Side-chain chemistry at a nanobody interface with the enamine deaminase RidA

The starting design was a nanobody (VHH) that could not be placed with confidence on its target, the enamine deaminase RidA from Micrococcales. No binding was measured; every structure and outcome described here was predicted.

Target sequence: MEITHLNPPSLHRSPAFSQGVLVTGAHDTLYVGGQNGVDADGVVVDGGLGPQTRRAMQNLLAVLAEAGADQTNVVSLTITLVAGADATEGYQASAEVWGRHATTVQVIQVAGFANPAFVVEVSAIAAIPVSA

Starting nanobody: QVQLVESGGGLVQAGGSLRLSCAASGSISSIQEMGWYRQAPGKQRELVAVIAILGNTAYADSVEGRSTISSDNAKNTVYLQLSSLKPEDTAVYYCNAVRSLWFTPSNAKHYWGQGTQVTVSS

In silico complex, binder last:
Amino acid sequence: MEITHLNPPSLHRSPAFSQGVLVTGAHDTLYVGGQNGVDADGVVVDGGLGPQTRRAMQNLLAVLAEAGADQTNVVSLTITLVAGADATEGYQASAEVWGRHATTVQVIQVAGFANPAFVVEVSAIAAIPVSA
Amino acid sequence: QVQLVESGGGLVQAGGSLRLSCAASGSISSIQEMGWYRQAPGKQRELVAVIAILGNTAYADSVEGRSTISSDNAKNTVYLQLSSLKPEDTAVYYCNAVRSLWFTPSNAKHYWGQGTQVTVSS
């Protein structure tokens, strides 16, 4: 398995993300469903966007770990925020957990979530090397 | 709402060095990246170097190994150190700041300085 980051010179260059990611060779594909800022009992963590983002990212990493993966396997990251949320606050909270790994990213603002206490949801697609 | 002021340009001989400075002011709390672009006469503006809020950097191939971008967050200032300058480095150098919703290009707002001339004589 090889992961290639694609950043055409005709497009904006940022060290914080990749414009595209190409996966070549044999691999498993992991789809991480939407993760919210909830504890093991499903209770929403206190403190709004920062704490919910931190916990949602921790929950995402926990799903990756079940497949023996980490953030370096993620080739697509989707972040959904409630409208009016400060994206800078969310990014700063996520960085404490995620670190500096750059991948493809989509950030979307929505009117709300099915649980109205949620202010953030994160999901991902990961590429995992096939074991021999 | 974001103002960028470049300084440090000028005339330098080939093989020399310059340090460019860019001070940011105004509504800067949501700025996620700062960087340097350059434009030579008759050419398109091109990236030179960029630094993100977490310290990640990227460099154009043409200046890699000859440039260092750094930041002083207490002063809201970004620096570009250029060394081993060549006549082809002659250009107007522009500071750039990016306000974005979580580093996606679709919502990026770019702010530009007025530019500072760098001239490298042979």

Residues are numbered sequentially along each chain, not by an antibody scheme. All edits were made in the binder, and each mutant was compared with the parent sequence, the best design up to that point.

1. The edit p.Ile53Val shortened a CDR2 side chain that had no reliably assigned contacts. Predicted binding after the edit was about the same, and the parent sequence was retained. Val53 grazed target Tyr91, and the missing carbon appeared to matter little.

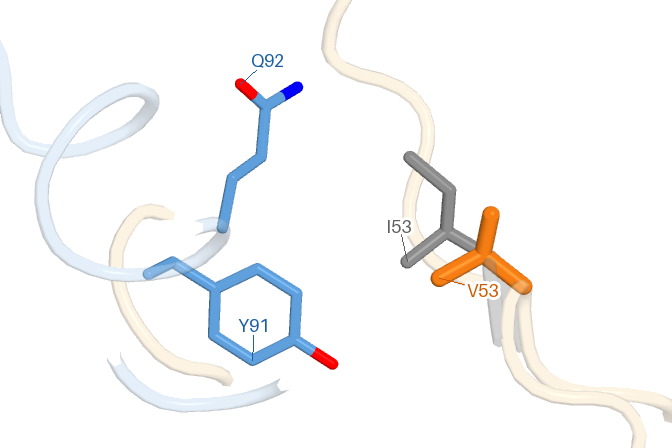
The edit p.Ile53Val beside target Tyr91 and Gln92, with the old side chain in gray, the new one in orange and target residues in blue. Only one of the repeated predictions is pictured each time, with dashes for its possible hydrogen bonds; the text counts only contacts that most of the models share.

2. The edit p.Ala58Thr added a branched, hydroxyl-bearing side chain in CDR2, where the alanine's partners were undefined. The computed verdict was neutral, and alanine stayed. The binder's placement remained uncertain, so no contact could explain the result.

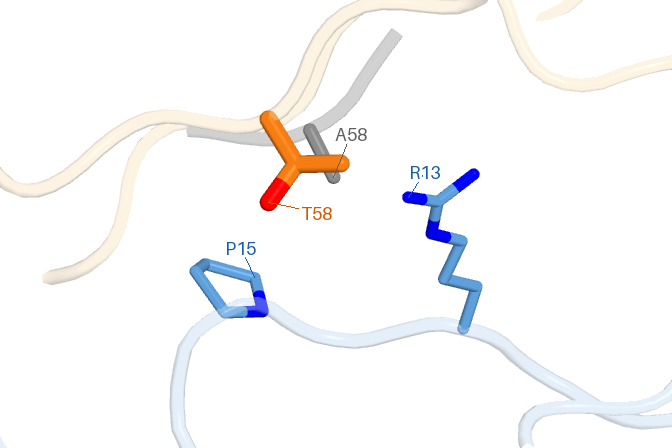
The edit p.Ala58Thr with target Arg13 and Pro15.

3. In CDR1, p.Glu33Trp exchanged an acid, also without defined partners, for a large aromatic ring. The prediction was that binding went down, and the edit was dropped. Neither design had a dependable pose, leaving the cause unresolved.

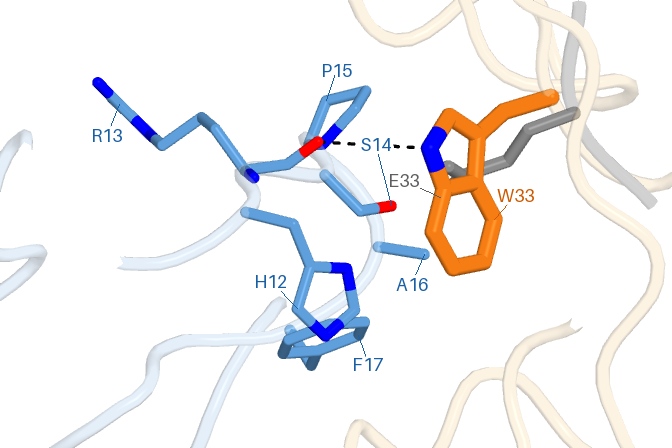
The edit p.Glu33Trp with the target loop from His12 to Phe17.

4. This mutant combined p.Ser30Gly in CDR1 with p.Thr104Ser in CDR3, trimming two residues whose contacts were unknown. In summary, the pair was a predicted improvement, and the mutant became the parent sequence. The binder now adopted a defined pose, with Ser104 against target Val107 and Gly30 brushing target Thr88. Smaller side chains may have let the loops settle, although neither edit was tested alone.

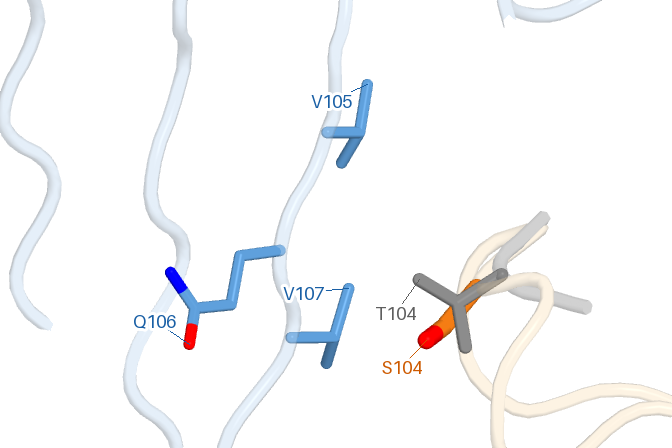
The edit p.Thr104Ser with target Val105, Gln106 and Val107.

5. The edits p.Gln32Met, p.Glu33His, p.Thr57Phe and p.Ser104Ile spanned all three CDRs. Gln32 and Thr57 had lightly touched target Tyr91 and Pro15, respectively, while Glu33 had hydrogen-bonded to target His12 and Ser14, and Ser104 had rested on target Val107. Carrying these edits, the binder was predicted to bind far worse than the parent sequence, which was kept. The pose became uncertain, perhaps through lost hydrogen bonds or added bulk.

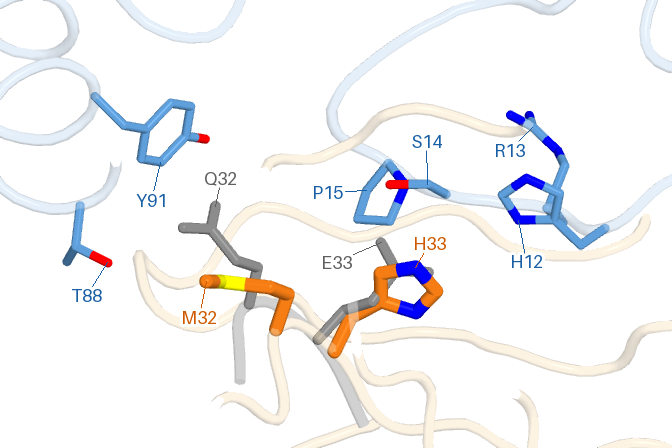
The edits p.Glu33His and p.Gln32Met with target His12 to Pro15, Thr88 and Tyr91.

6. Amides were introduced by p.Glu33Gln and, in CDR3, p.His110Asn. Glu33 had bonded to target His12 and Ser14, and His110 had lain against that same histidine. Modelled binding after the pair was about the same, and neither was adopted. Gln33 hydrogen-bonded to target Ser14 and the backbone of target Arg13, while Asn110 scarcely reached target His12. This suggested that position 33 could manage without a charge if it still offered hydrogen bonds.

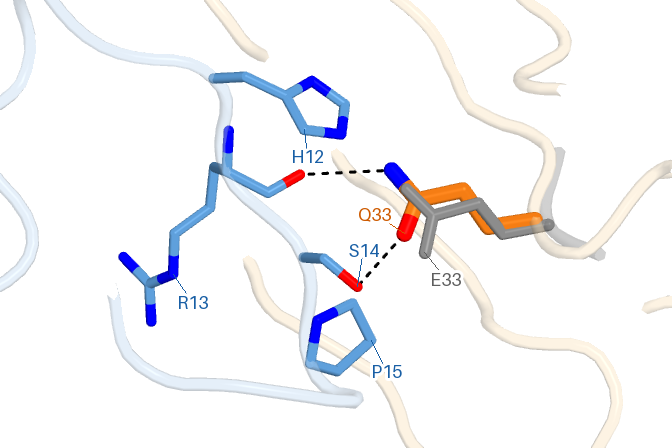
The edit p.Glu33Gln with target His12, Arg13, Ser14 and Pro15.

7. This mutant joined p.Val50Trp in CDR2 to p.Trp102Phe in CDR3. Val50 had met target Pro15, and Trp102 had nestled among target Thr53, Ile79, Leu81, Gly90, Tyr91, Ser94 and Val107. The computed verdict was a large loss, and both edits were discarded. No reliable pose remained. Phenylalanine may have underfilled the largely hydrophobic pocket between helix and strands, or the new tryptophan may have crowded target Pro15.

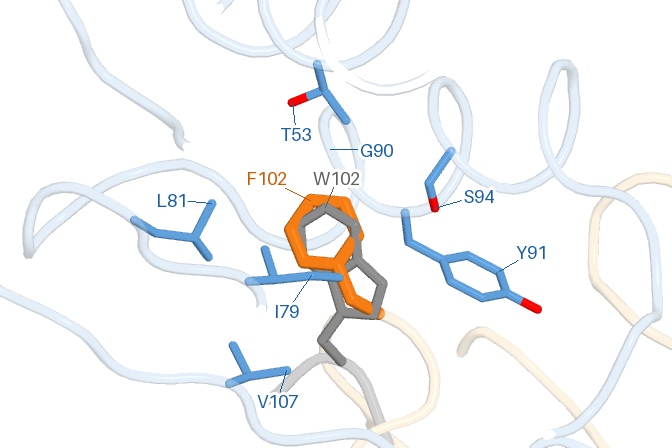
The edit p.Trp102Phe among target Thr53, Ile79, Leu81, Gly90, Tyr91, Ser94 and Val107.

8. The edits p.Leu54Pro and p.Thr57Ser both fell in CDR2. Leu54 had leaned on target Tyr91 and Ala95 and made a backbone hydrogen bond to target Arg100, whereas Thr57 had only skimmed target Pro15. The prediction for the pair was that binding went down, so the parent sequence stood. The binder could no longer be placed securely. Proline's constrained backbone may have distorted the loop, though its effect was not isolated.

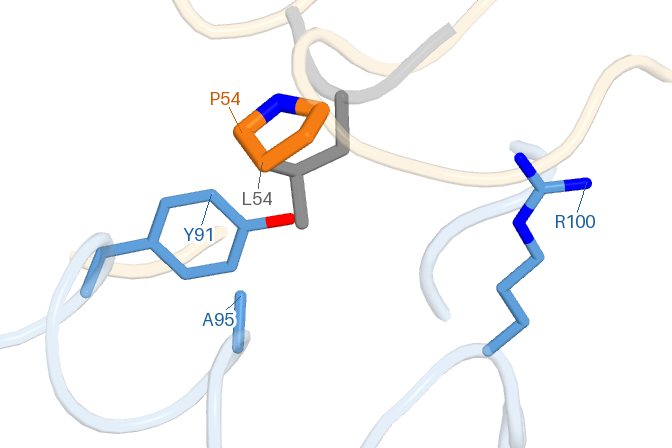
The edit p.Leu54Pro with target Tyr91, Ala95 and Arg100.

9. With p.Leu54Phe, an aromatic ring replaced the same leucine beside target Tyr91 and Ala95. In summary, the change was predicted to be neutral and was not retained. Phe54 lay against target Tyr91 and Arg100 and preserved the backbone hydrogen bond. Binder Asn56 gained a hydrogen bond to the backbone of target Arg100, but binder Ser104 left target Val107, so gains and losses may have cancelled.

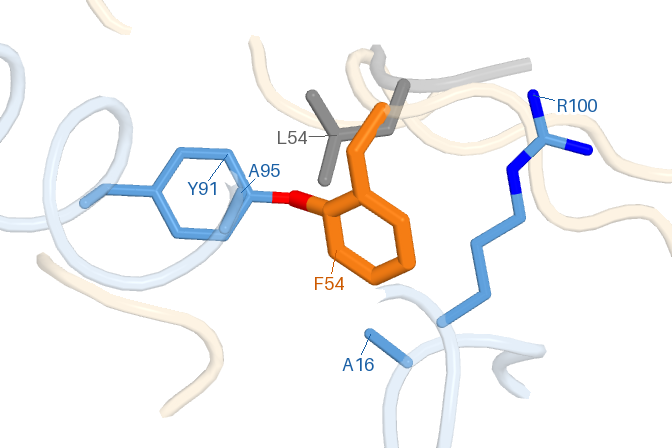
The edit p.Leu54Phe with target Ala16, Tyr91, Ala95 and Arg100.

10. The edits p.Glu33Gly, p.Val50Thr, p.Asn56Gly and p.Thr57Ile all faced one target loop. Glu33 had bonded to target His12 and Ser14, and Val50 and, faintly, Thr57 had touched target Pro15. Asn56 had hydrogen-bonded to that proline's backbone and contacted target Arg100. With these edits, the binder was expected to bind far worse than the parent sequence and was set aside. Its pose was undefined, plausibly because the glycines removed polar anchors and loosened the loops, although no single edit could be blamed.

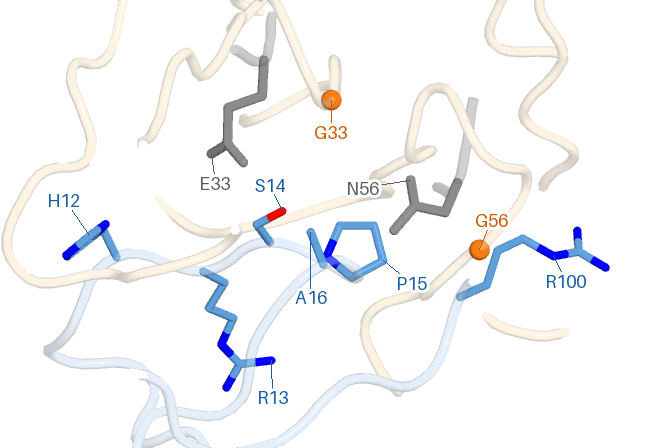
The edits p.Asn56Gly and p.Glu33Gly with target His12 to Ala16 and Arg100.

11. In CDR3, p.Ala108Leu enlarged a residue that had made no persistent contact with the target. Predicted binding after the edit was stronger, and it entered the parent sequence. Leu108 rested against target His12, the longer side chain apparently bridging a gap that alanine could not.

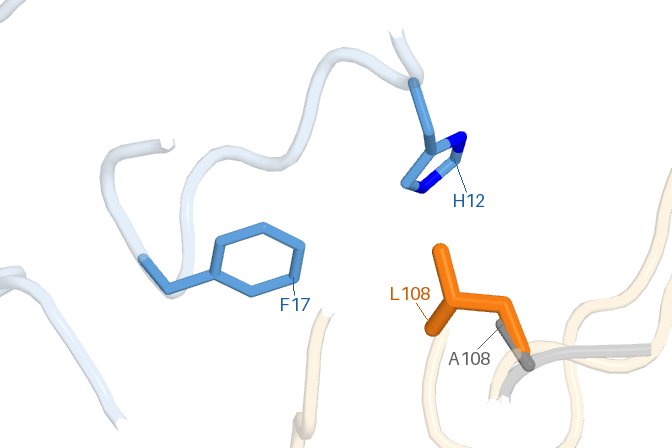
The edit p.Ala108Leu with target His12 and Phe17.

12. The CDR3 edits p.Pro105Leu and p.His110Asp replaced residues lying against target Phe17 and His12, respectively. The modelled verdict was a large loss, and neither was kept. The complex lost its defined arrangement. Removing proline's rigidity, or exchanging a ring for a short acid, could have disrupted packing against these aromatic residues.

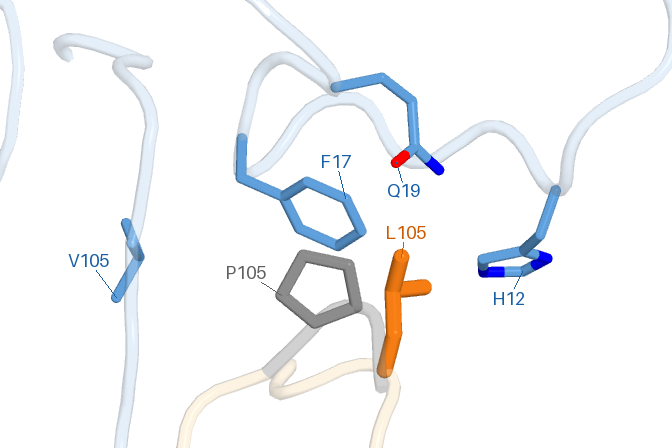
The edit p.Pro105Leu with target His12, Phe17, Gln19 and Val105.

13. The single edit p.Glu33Thr shortened the hydrogen-bonding partner of target His12 and Ser14. The prediction was that binding went down, and glutamate stayed. Thr33 still touched target Ser14 but formed neither bond, probably for lack of reach, and binder Phe103 parted from target Phe17. New contacts from binder Ala52 to target Pro15 and from binder Asn56 to target Arg100 apparently did not compensate.

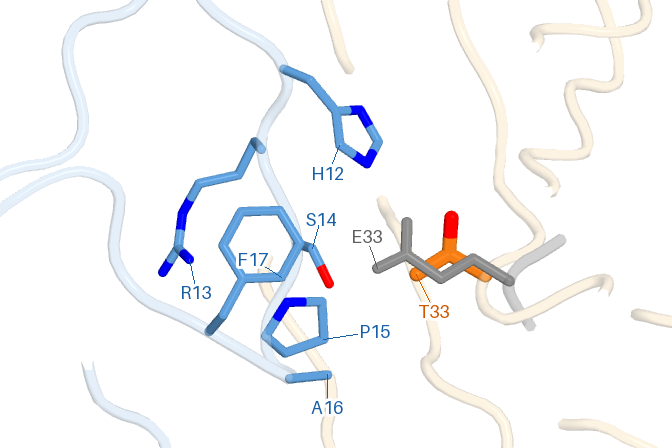
The edit p.Glu33Thr with target His12 to Phe17.

14. Aromatic rings were introduced by p.Glu33Phe and p.Ser104Tyr, the first facing target His12 and Ser14 and the second target Val107. In summary, this was a large predicted setback, and the parent sequence was unchanged. No trustworthy pose emerged. Phenylalanine could not supply glutamate's hydrogen bonds, and tyrosine may have been too bulky beside the target strand, but their effects were inseparable.

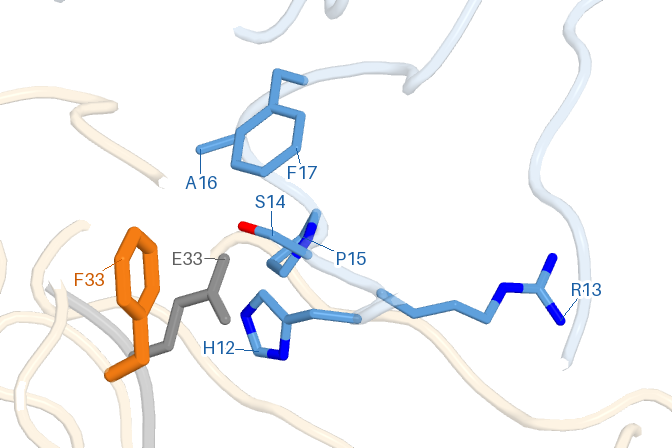
The edit p.Glu33Phe with target His12 to Phe17.

15. The edit p.Phe103Pro removed a CDR3 aromatic ring that had contacted target Ala16, Phe17 and Tyr91. Carrying it, the binder was predicted to bind better than the parent sequence, which it replaced. Pro103 still met target Ala16 and Tyr91. Binder Pro105 gained packing with target Gln19 and binder Asn56 with target Arg100, while binder Leu101 lost target Val107. Proline may have held CDR3 in a favorable shape, outweighing the lost contacts.

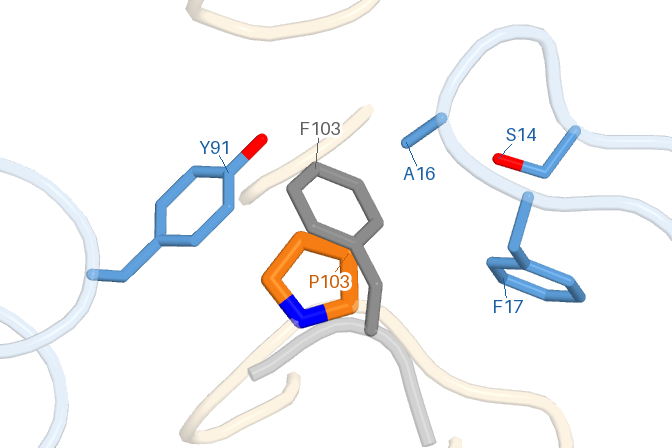
The edit p.Phe103Pro with target Ser14, Ala16, Phe17 and Tyr91.

16. The edit p.Leu101Pro placed another proline in CDR3, where leucine had rested on target Ala87. Computed binding after the edit was about the same, and leucine was retained. Pro101 kept that contact, suggesting that either nonpolar residue could serve there.

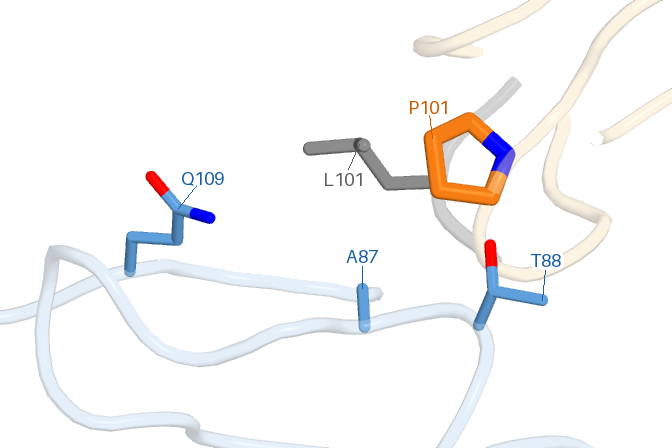
The edit p.Leu101Pro with target Ala87, Thr88 and Gln109.

17. This mutant combined p.Gln32Leu in CDR1 with p.Ala52Thr, p.Leu54Val and p.Ala58Leu in CDR2. Gln32 had grazed target Thr88 and Tyr91, and Ala58 and, marginally, Ala52 had touched target Pro15. Leu54 had met target Tyr91, Ala95 and Arg100. The predicted verdict was a gain, and all four were kept. Leu32 now packed against target Thr88, Thr52 against target Pro15, and Leu58 along target Arg13 to Pro15. Val54 contacted target Tyr91, Gln92 and Ala95 without the former backbone hydrogen bond, and binder Ser104 left target Val107. Fuller nonpolar packing probably helped, though no edit could be credited individually.

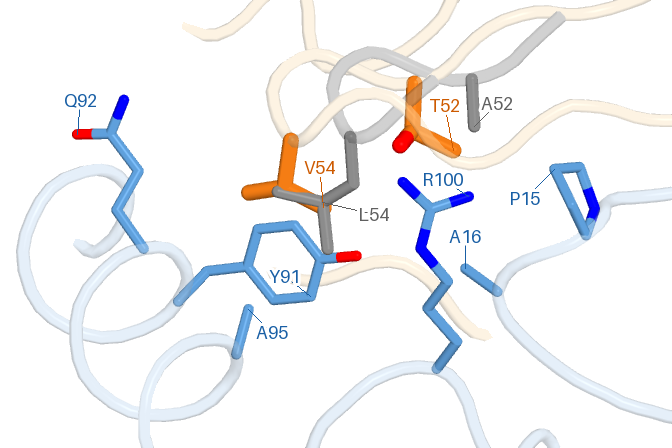
The edits p.Leu54Val and p.Ala52Thr with target Pro15, Ala16, Tyr91, Gln92, Ala95 and Arg100.

Mutant 17 was the best design overall, with a confidently modelled interface and far better predicted binding than the start. It carried p.Ser30Gly, p.Gln32Leu, p.Ala52Thr, p.Leu54Val, p.Ala58Leu, p.Phe103Pro, p.Thr104Ser and p.Ala108Leu.

Final nanobody: QVQLVESGGGLVQAGGSLRLSCAASGSISGILEMGWYRQAPGKQRELVAVITIVGNTLYADSVEGRSTISSDNAKNTVYLQLSSLKPEDTAVYYCNAVRSLWPSPSNLKHYWGQGTQVTVSS

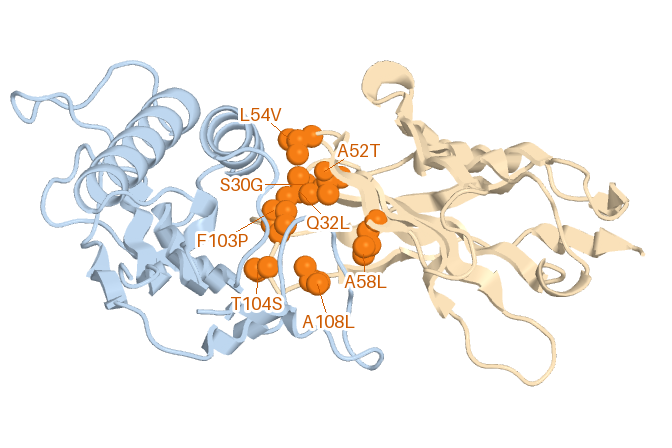
The final complex, with the target in pale blue, the binder in pale orange and side chains differing from the start as orange spheres.

The predictions favored a binder that engaged two neighboring surfaces. On the target's helix and strands, they favored a large aromatic residue, binder Trp102, among target Ile79, Leu81, Tyr91 and Val107, supported by aliphatic side chains at binder positions 32, 53, 54 and 101. The preferred CDR3 continued with prolines at 103 and 105 around a small serine at 104.

Along the target loop from His12 to Gln19, they favored a long hydrogen-bonding side chain at binder position 33, either glutamate or glutamine. Binder Leu108 and His110 covered target His12, and framework Leu47 met target Arg13. Binder Val50, Thr52, Asn56 and Leu58 surrounded target Pro15, with Asn56 also hydrogen-bonding to target Arg100.

The clearest substitutions to avoid were short or aromatic residues at binder position 33. On the less certain evidence of combined edits, the predictions also disfavored bulk at binder positions 50 and 104, proline at 54, and removal of binder Asn56, Trp102 or Pro105.